# Designing a minibinder for a Paenibacillus glycosyl transferase

How can a small protein grip a surface that is both oily and charged? This site on a family 2 glycosyl transferase from Paenibacillus rigui mixes nonpolar side chains with acids and bases. A binder must cover the first kind without burying the second unpartnered.

Target sequence: MRDWSRAGVSIIVSTKRPHHFNNILKNYSRQRYRLKELIIILHKNNINLEHYRKKAQRYHQVSVYQMSEKYRLGRCLNYGISKSRYPVIAKFDDDDYYSPYYLSEQVKALYRKKTDVVGKRAYYVYLKPTKKLIIRFPKQRKQFVKFVTGGTLLFKKKLKVRFSPQASLGEDINFLEKCRKRGYKIYSTTPYNYVYLRRNNRSHSWKTSMKYLMKGSKFIKKTAHYRKMTTRKV

Starting binder, 86 residues: MTRKEKLEIGELYLEKVLEHPNKDAVAVVSKEIAEALAEVLRSKPQRPFSNKNRIYKTDDGTEFVAKRFKENGVTYFYLEELSSEN

Co-folded model of the target and the binder:
């Protein structure tokens, strides 16, 4: 069995919302996985890049770049990959929770399942306004699947697939479709160690989207302790 | 990929659209997924949302715009292909 802990991981985060910067840093620094780097793309005009670079200097192997809002998300993600130096790419979302064991779980699965793409199809969602913990697609764990949620995407850099540079919506779904067309297998790990955090939003489209989010979902518990409930050394 | 799986992916795109009402957003999709999304939009009653400024592109450059119609007082959406001259 290969020692998966020797594979370096480059974490890519693109964000239009600099107020999530501290959450990005916390999710990175929390990882017990040692050989890692973080590449942050600030996808926003008119920002004080040096302010964010100074904050990042307090952390080991964190790089911060700025990209114009004229570029779409797919191009920003590909730019982040082009700056990476490790053989494993992990895509993090800016506003979710990643437990200390997240990278270890995902990298271990990547090598033990002898696959080039992993993520989570079964995953926890925390509804912050109501303190409700739910799980989506709970049976699609520890198996090969057709889709994984984009905040859990982790793959080998040598993969012949990149994000579509013109995509700003569904970039993850498009990426995974291209992976399947090339015969790459996609493995879904456990639902643990990642939580999609759903915040309050008053728009009509957001409220309608809750209906679709609840499809395939199971209520777990009303709790304040969602991190403890979803963290597992696996 | 089975038809059921294609429709599931189409619904995931719809979920993304509803979560992120950015009128300038672009989804790049395969033609097979564009067809599945069109079926999902057409086959299910939708709450009104603005989708007239969104363009769905395939990797080969085909573009679609979401349009709406009413049938028996219920609003539905469909994707209409735009690019045919190039």
């Amino acid at each position: 069995m290969r020692d998966w802990s020797r594979a370096g991981v480059s974490i890519i985060v693109s964000t239009k919302r600099p107020h999530h910067f501290n959450n990005i840093l916390k999710n990175y620094s929390r990882q017990r996985y040692r050989l890692k780097e973080l590449i942050i793309i600030l996808h926003k005009n008119n920002i004080n890049l040096e302010h964010y670079r100074k904050k990042a200097q307090r952390y080991h192997q964190v790089s911060v770049y700025q990209m114009s809002e004229k570029y779409r998300l797919g191009r920003c993600l590909n730019y982040g990959i082009s700056k990476s130096r490790y053989p494993v790419i992990a895509k993090f979302d800016d506003d979710d929770y990643y437990s200390p064991y997240y990278l270890s779980e995902q990298v271990k699965a990547l090598y033990r399942k002898k696959t080039d793409v992993v993520g989570k199809r079964a995953y926890y969602v925390y509804l912050k306004p109501t303190k409700k913990l739910i799980i989506r697609f709970p049976k699609q764990r520890k198996q090969f699947v057709k889709f994984v949620t984009g905040g859990t995407l982790l793959f080998k850099k040598k993969l012949k697939v990149r994000f579509s540079p013109q995509a700003s919506l569904g970039e993850d779904i498009n990426f995974l479709e291209k992976c399947r067309k090339r015969g790459y297998k996609i493995y879904s790990t456990t639902p643990y160690n990642y939580v999609y955090l759903r915040r309050n939003n008053r728009s009509h489209s957001w409220k309608t989207s809750m209906k679709y989010l609840m499809k395939g979902s199971k209520f777990i518990k009303k709790t304040a302790h969602y991190r403890k409930m979803t963290t597992r050394k696996v | 990929m089975t038809r059921k799986e294609k429709l599931e992916i189409g619904e995931l795109y719809l979920e993304k659209v509803l979560e992120h009402p950015n009128k300038d957003a672009v989804a790049v999709v395969s033609k097979e997924i564009a067809e599945a999304l069109a079926e999902v939009l057409r086959s299910k009653p939708q709450r009104p949302f603005s989708n007239k400024n969104r363009i769905y592109k395939t990797d080969d450059g085909t573009e679609f715009v979401a349009k709406r119609f009413k049938e028996n007082g219920v609003t539905y959406f469909y994707l209409e292909e735009l690019s045919s001259e190039n």

All structures and binding changes here come from computation, not experiment. Each variant is compared with the baseline, the best design up to that point. Mutations always refer to the binder.

## 1. What do Leu14Val and Leu18Phe do?

Prediction: binding is much weaker, and the starting design remains the baseline. Both leucines, in the first helix, rest against target Tyr212. Leu18 also meets target Thr208 and Ser209, and its backbone hydrogen-bonds to Ser205. The variant has no reliable bound position. Valine is shorter and less suited to helices, while phenylalanine is bulkier, but their effects cannot be separated here.

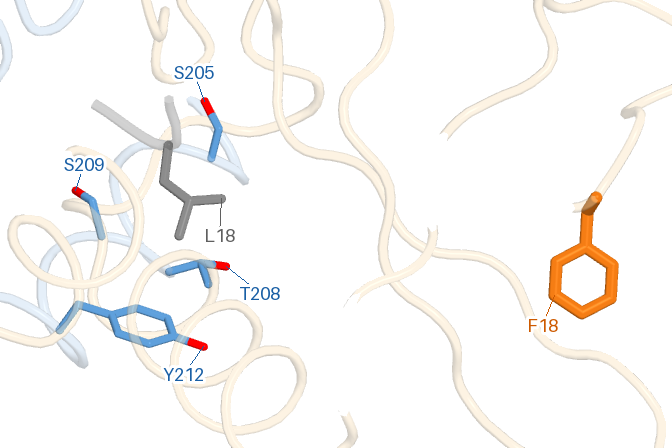
Leu18Phe overlaid on the earlier design's pose near target Ser205, Thr208, Ser209 and Tyr212, with the old side chain gray, the new one orange and target residues blue. Here and below, any dashes link polar atoms that lie close in one sampled model; the discussion ignores those that don't recur across predictions.

## 2. How do Leu12Tyr and Glu15Ala fare?

Prediction: affinity is far lower, so both are dropped. In the first helix, Leu12 lies against target Phe147, while Glu15 forms a salt bridge with target Arg136 and touches Tyr212. No convincing complex remains. Tyrosine may crowd a nonpolar contact, and alanine cannot pair with arginine; either could be responsible.

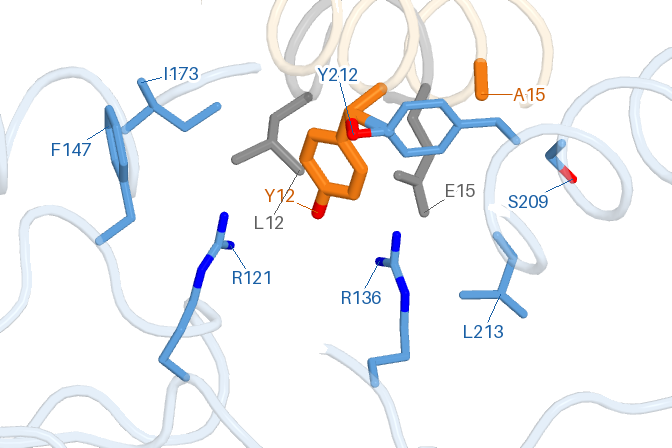
Leu12Tyr and Glu15Ala, with target residues including Arg136, Phe147 and Tyr212.

## 3. What happens with Met1Ile?

Prediction: affinity is essentially unchanged, and the baseline stays. The terminal methionine only grazes target Arg180, and isoleucine makes no lasting contact. This position probably contributes little.

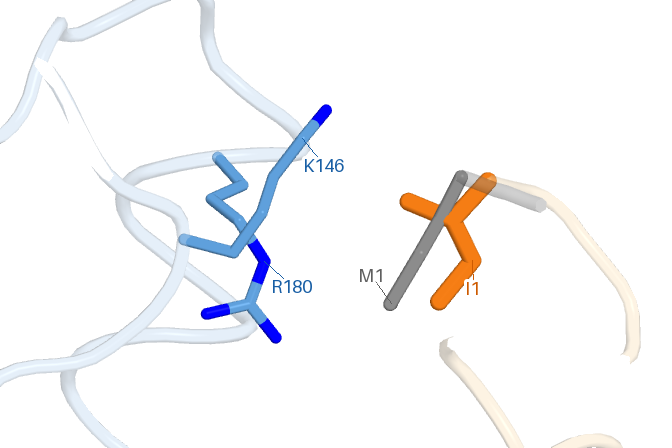
Met1Ile, with target Lys146 and Arg180.

## 4. What does Val29Glu do?

Prediction: the variant binds more tightly and becomes the baseline. Loop residue Val29 only brushes target Asn174, whereas glutamate hydrogen-bonds to both Asn174 and Ser164. A carboxylate plausibly suits these polar donors better than a hydrocarbon does.

The binder also shifts. Its Pro21, Val26 and Thr58 gain packing against target Ser205, Leu169 and Thr208, respectively. Its Glu5, Glu8 and Val17 lose their respective contacts with target Lys146, Arg121 and Leu169. The benefit may therefore extend beyond the new hydrogen bonds.

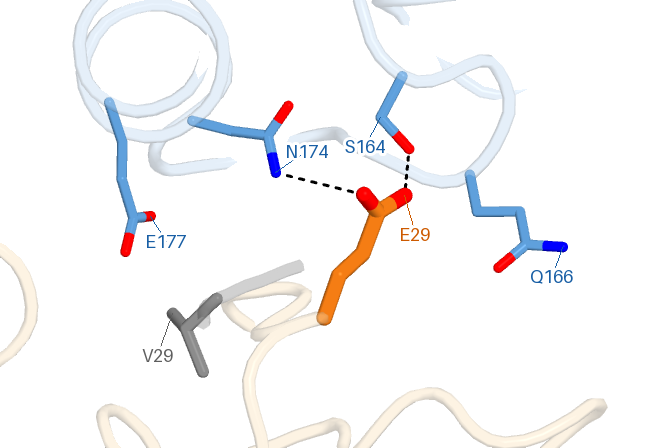
Val29Glu, with target Ser164, Gln166, Asn174 and Glu177.

## 5. How does Lys16Leu fare?

Prediction: the mutation is strongly unfavorable and is discarded. From the first helix, Lys16 lies along target Gly170 and Ile173 and forms a salt bridge with Asp172. Leucine contacts only target Leu169. Lysine seems to do two jobs, covering nonpolar surface with its carbon chain and pairing with an acid at its tip.

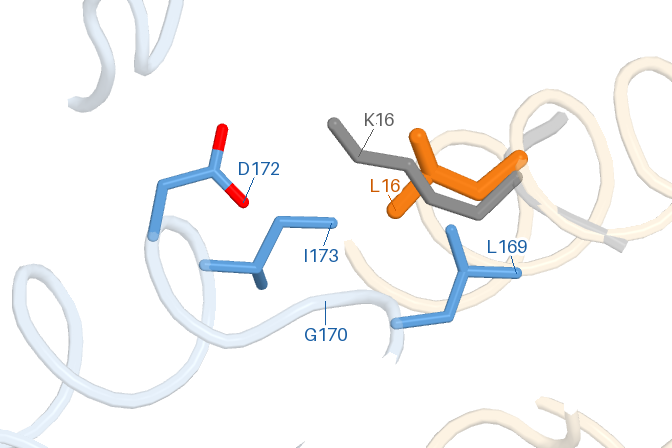
Lys16Leu, with target Leu169, Gly170, Asp172 and Ile173.

## 6. What follows from Glu11Pro?

Prediction: affinity falls sharply, so glutamate stays. Glu11, in the first helix, makes only glancing contact with target Tyr212, yet the proline variant cannot be placed with confidence. That contact hardly explains the loss. A likelier cause is replacing a charged, helix-friendly residue with an uncharged one that suits helices poorly.

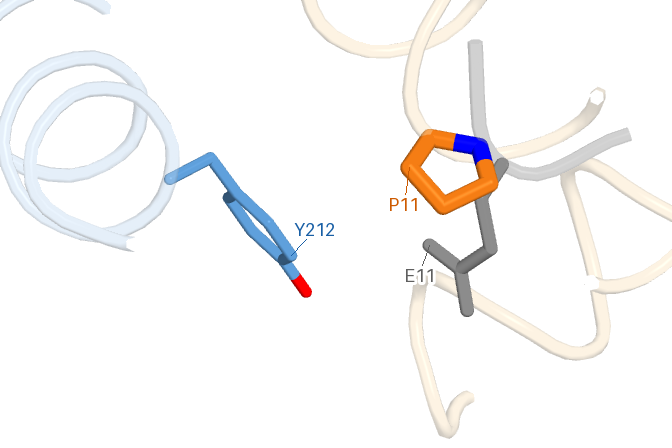
Glu11Pro, with target Tyr212.

## 7. What do Glu19Lys and Glu71Asp do?

Prediction: the variant binds far more weakly and is set aside. Glu19, in the first helix, lightly touches target Tyr196, Arg198 and Ser209. Glu71, in the third strand, just reaches target Arg72. The variant's placement is uncertain. Lysine may be repelled by target Arg198, and aspartate may fall short of Arg72, but neither is tested alone.

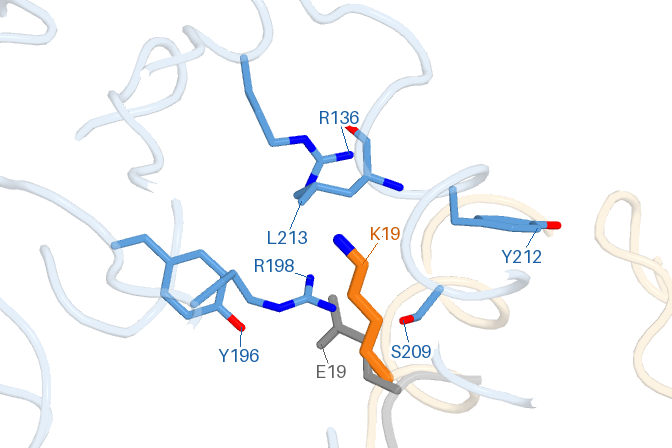
Glu19Lys overlaid on the earlier design's pose, with target residues including Tyr196, Arg198 and Ser209.

## 8. What happens with Glu11Val?

Prediction: binding is much weaker, and the baseline is unchanged. Glutamate's faint contact with target Tyr212 gives way to a complex with no dependable arrangement. Valine, like proline, lacks charge and favors helices less than glutamate does. Either property could explain both results.

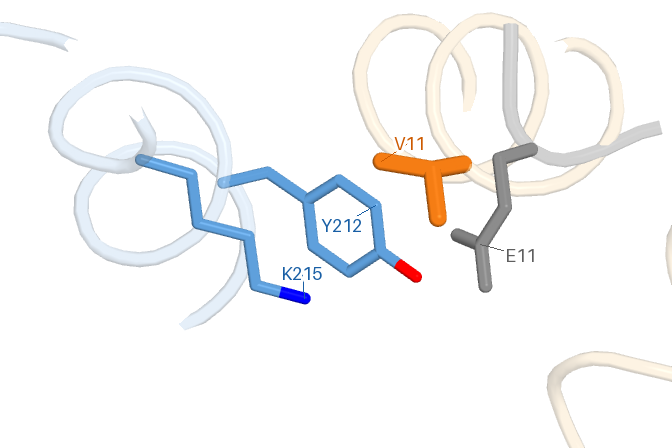
Glu11Val overlaid on the earlier design's pose, with target Tyr212 and Lys215.

## 9. How do Ser30Ala and Tyr76Ile fare?

Prediction: together they greatly reduce affinity, and neither is kept. Loop residue Ser30 has no persistent target contact, while Tyr76, in the fourth strand, leans on target Arg72. The variant finds no well-defined position. Losing an aromatic face beside arginine is a plausible cause, although serine could matter to the loop's shape.

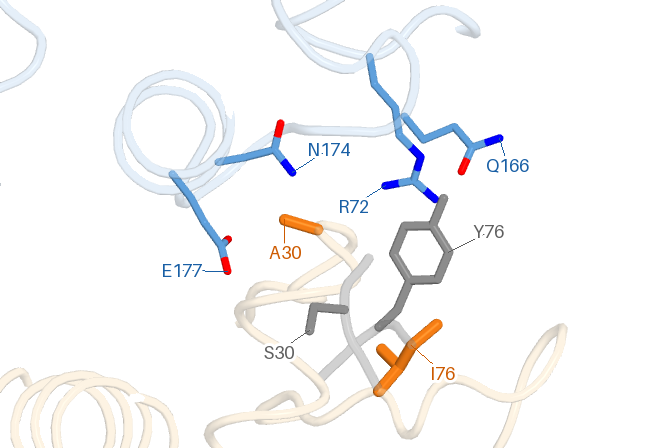
Tyr76Ile and Ser30Ala overlaid on the earlier design's pose, with target Arg72, Gln166, Asn174 and Glu177.

## 10. What do Glu8Leu and Tyr13Met do?

Prediction: affinity is much lower, so the baseline holds. Both positions lie in the first helix. Glu8 forms a salt bridge with target Lys146, whereas leucine merely skims target Arg121. Methionine retains tyrosine's contacts with target Gly170 and Ile173. Despite a few gains elsewhere, binder Glu29 loses its hydrogen bond to target Asn174. The lost polar pairings may explain the decline, though methionine could also pack less well.

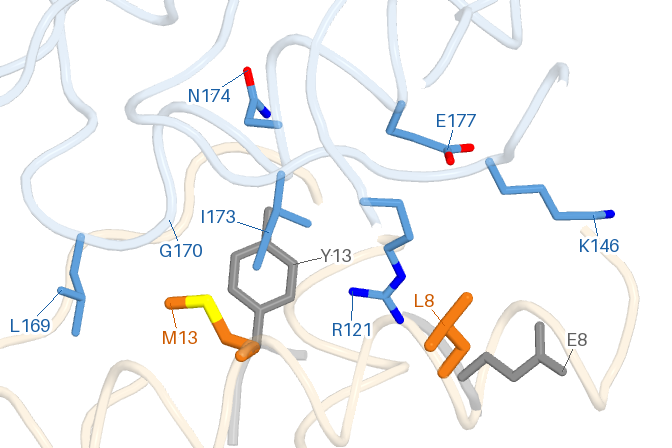
Tyr13Met and Glu8Leu, with target residues including Arg121, Lys146, Gly170 and Ile173.

## 11. What follows from Val26Phe and Asp59Glu?

Prediction: the pair is highly unfavorable and is not retained. Both mutations fall in loops. Phenylalanine contacts target Leu169, as valine does. Asp59 scarcely meets target Lys211, while glutamate forms a salt bridge with target Lys215. Binder Glu32 also gains one with target Lys181. These contacts do not explain the result.

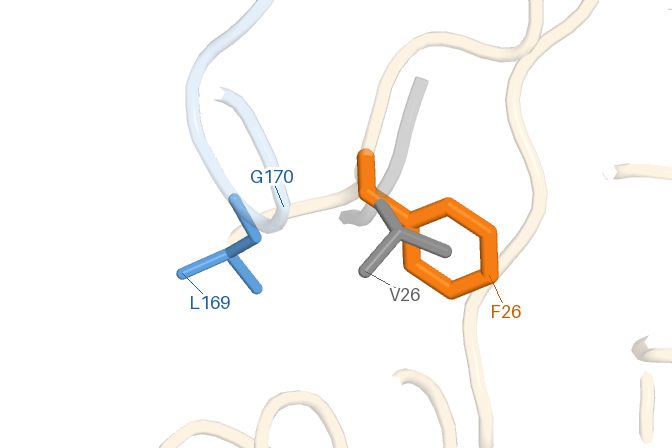
Val26Phe, with target Leu169 and Gly170.

## 12. How do Leu18Gln and Glu29Thr fare?

Prediction: binding is far weaker, and both are dropped. Leu18 sits against target Thr208 and Tyr212, and Glu29 hydrogen-bonds to target Ser164 and Asn174. The variant has no trustworthy bound arrangement. Glutamine makes a packing position polar, and threonine may be too short for glutamate's partners, so either could contribute.

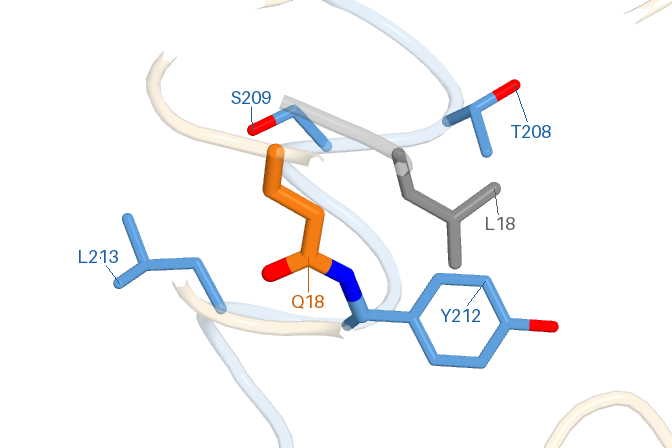
Leu18Gln, with target Thr208, Ser209, Tyr212 and Leu213.

## 13. What do Leu18Phe and Phe64Tyr do?

Prediction: affinity is higher, and this variant becomes the baseline. Phe18 keeps leucine's contacts with target Thr208 and Tyr212, adding Ser209 and a backbone hydrogen bond to Ser205. In the third strand, Phe64 has no regular target contact, while tyrosine just brushes target Ser205. Binder Asp24 and Glu32 gain salt bridges with target Arg72 and Lys181, respectively.

The larger ring at position 18 may cover the target helix better, but neither mutation earns sole credit. Leu18Phe also appears in variant 1, so that loss may reflect Leu14Val or the different baseline.

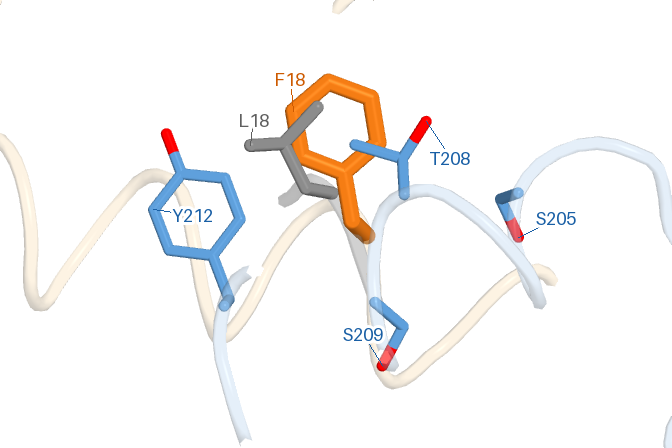
Leu18Phe, with target Ser205, Thr208, Ser209 and Tyr212.

## 14. What happens with Tyr76Ser and Glu81Leu?

Prediction: the variant binds much more weakly, leaving the baseline in place. In the fourth strand, Tyr76 rests on target Arg72 and hydrogen-bonds to the backbone of Gln166; serine keeps neither contact. On the same strand, leucine trades Glu81's hydrogen bond to target His204 for simple packing. Binder Glu29 also loses its bond to target Ser164. Both variants lacking Tyr76 suggest that its ring matters, though each carries a second mutation.

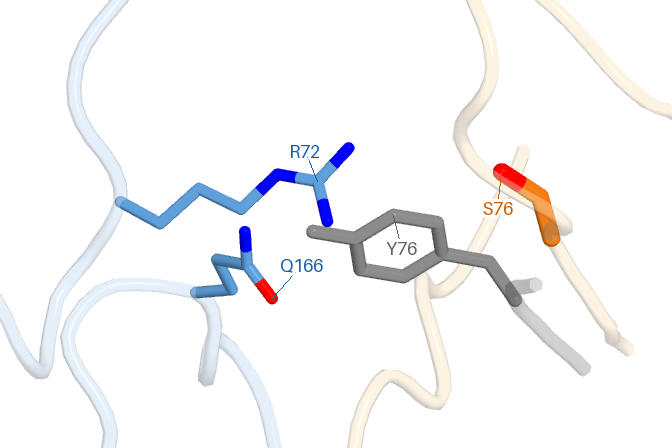
Tyr76Ser, with target Arg72 and Gln166.

## 15. What do Glu19Asp and Glu71Lys do?

Prediction: binding is weaker, and neither is kept. Asp19 preserves glutamate's hydrogen bond to target Tyr196, adding another to Ser209 and a salt bridge with Arg198. Lys71 loses Glu71's salt bridge with target Arg72 and makes no stable contact. That charge reversal may outweigh the gains at position 19, although aspartate also suits helices less well.

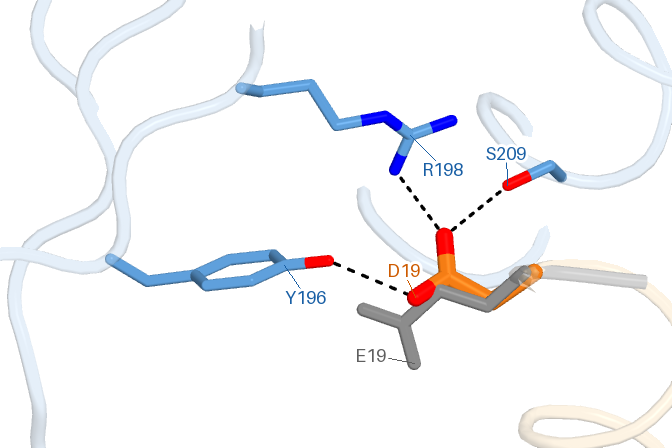
Glu19Asp, with target Tyr196, Arg198 and Ser209.

## What the target wants

The best design is variant 13, carrying Leu18Phe, Val29Glu and Phe64Tyr. Its interface is modelled with confidence, and its predicted binding is much stronger than the starting design's.

Final sequence: MTRKEKLEIGELYLEKVFEHPNKDAVAVESKEIAEALAEVLRSKPQRPFSNKNRIYKTDDGTEYVAKRFKENGVTYFYLEELSSEN

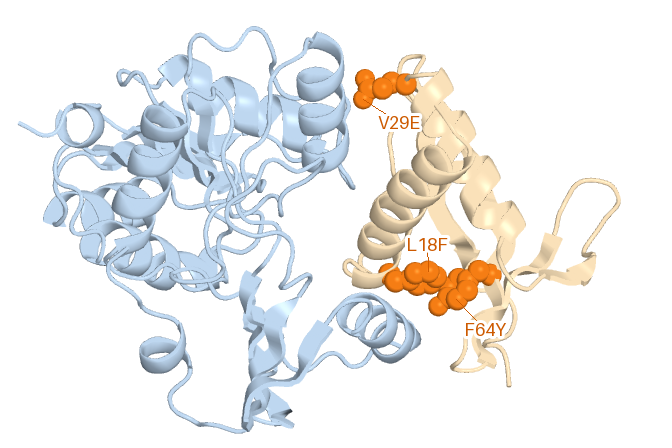
The final complex, with the target pale blue, the binder pale orange and side chains that differ from the start as orange spheres.

The predictions favor a first helix with nonpolar or aromatic packing groups: binder Leu14 and Phe18 against target Tyr212, Leu12 against Phe147, and Tyr13 against Ile173. In the following loop, binder Val26 helps cover target Leu169.

Around this core, they favor matched polar partners. Single mutations support a long, positive side chain at binder position 16 for target Asp172, and glutamate at binder position 29 for target Ser164 and Asn174. They also support binder Glu11, which meets target Tyr212 and Lys215 in the final model. Evidence from paired mutations is less certain, but favors keeping acids at binder positions 8, 15, 19, 71 and 81, and Tyr76 beside target Arg72.

The predictions argue against poor helix formers in the first helix, nonpolar replacements for paired charges, and lysines facing target arginines. Extra contacts alone do not ensure higher predicted affinity.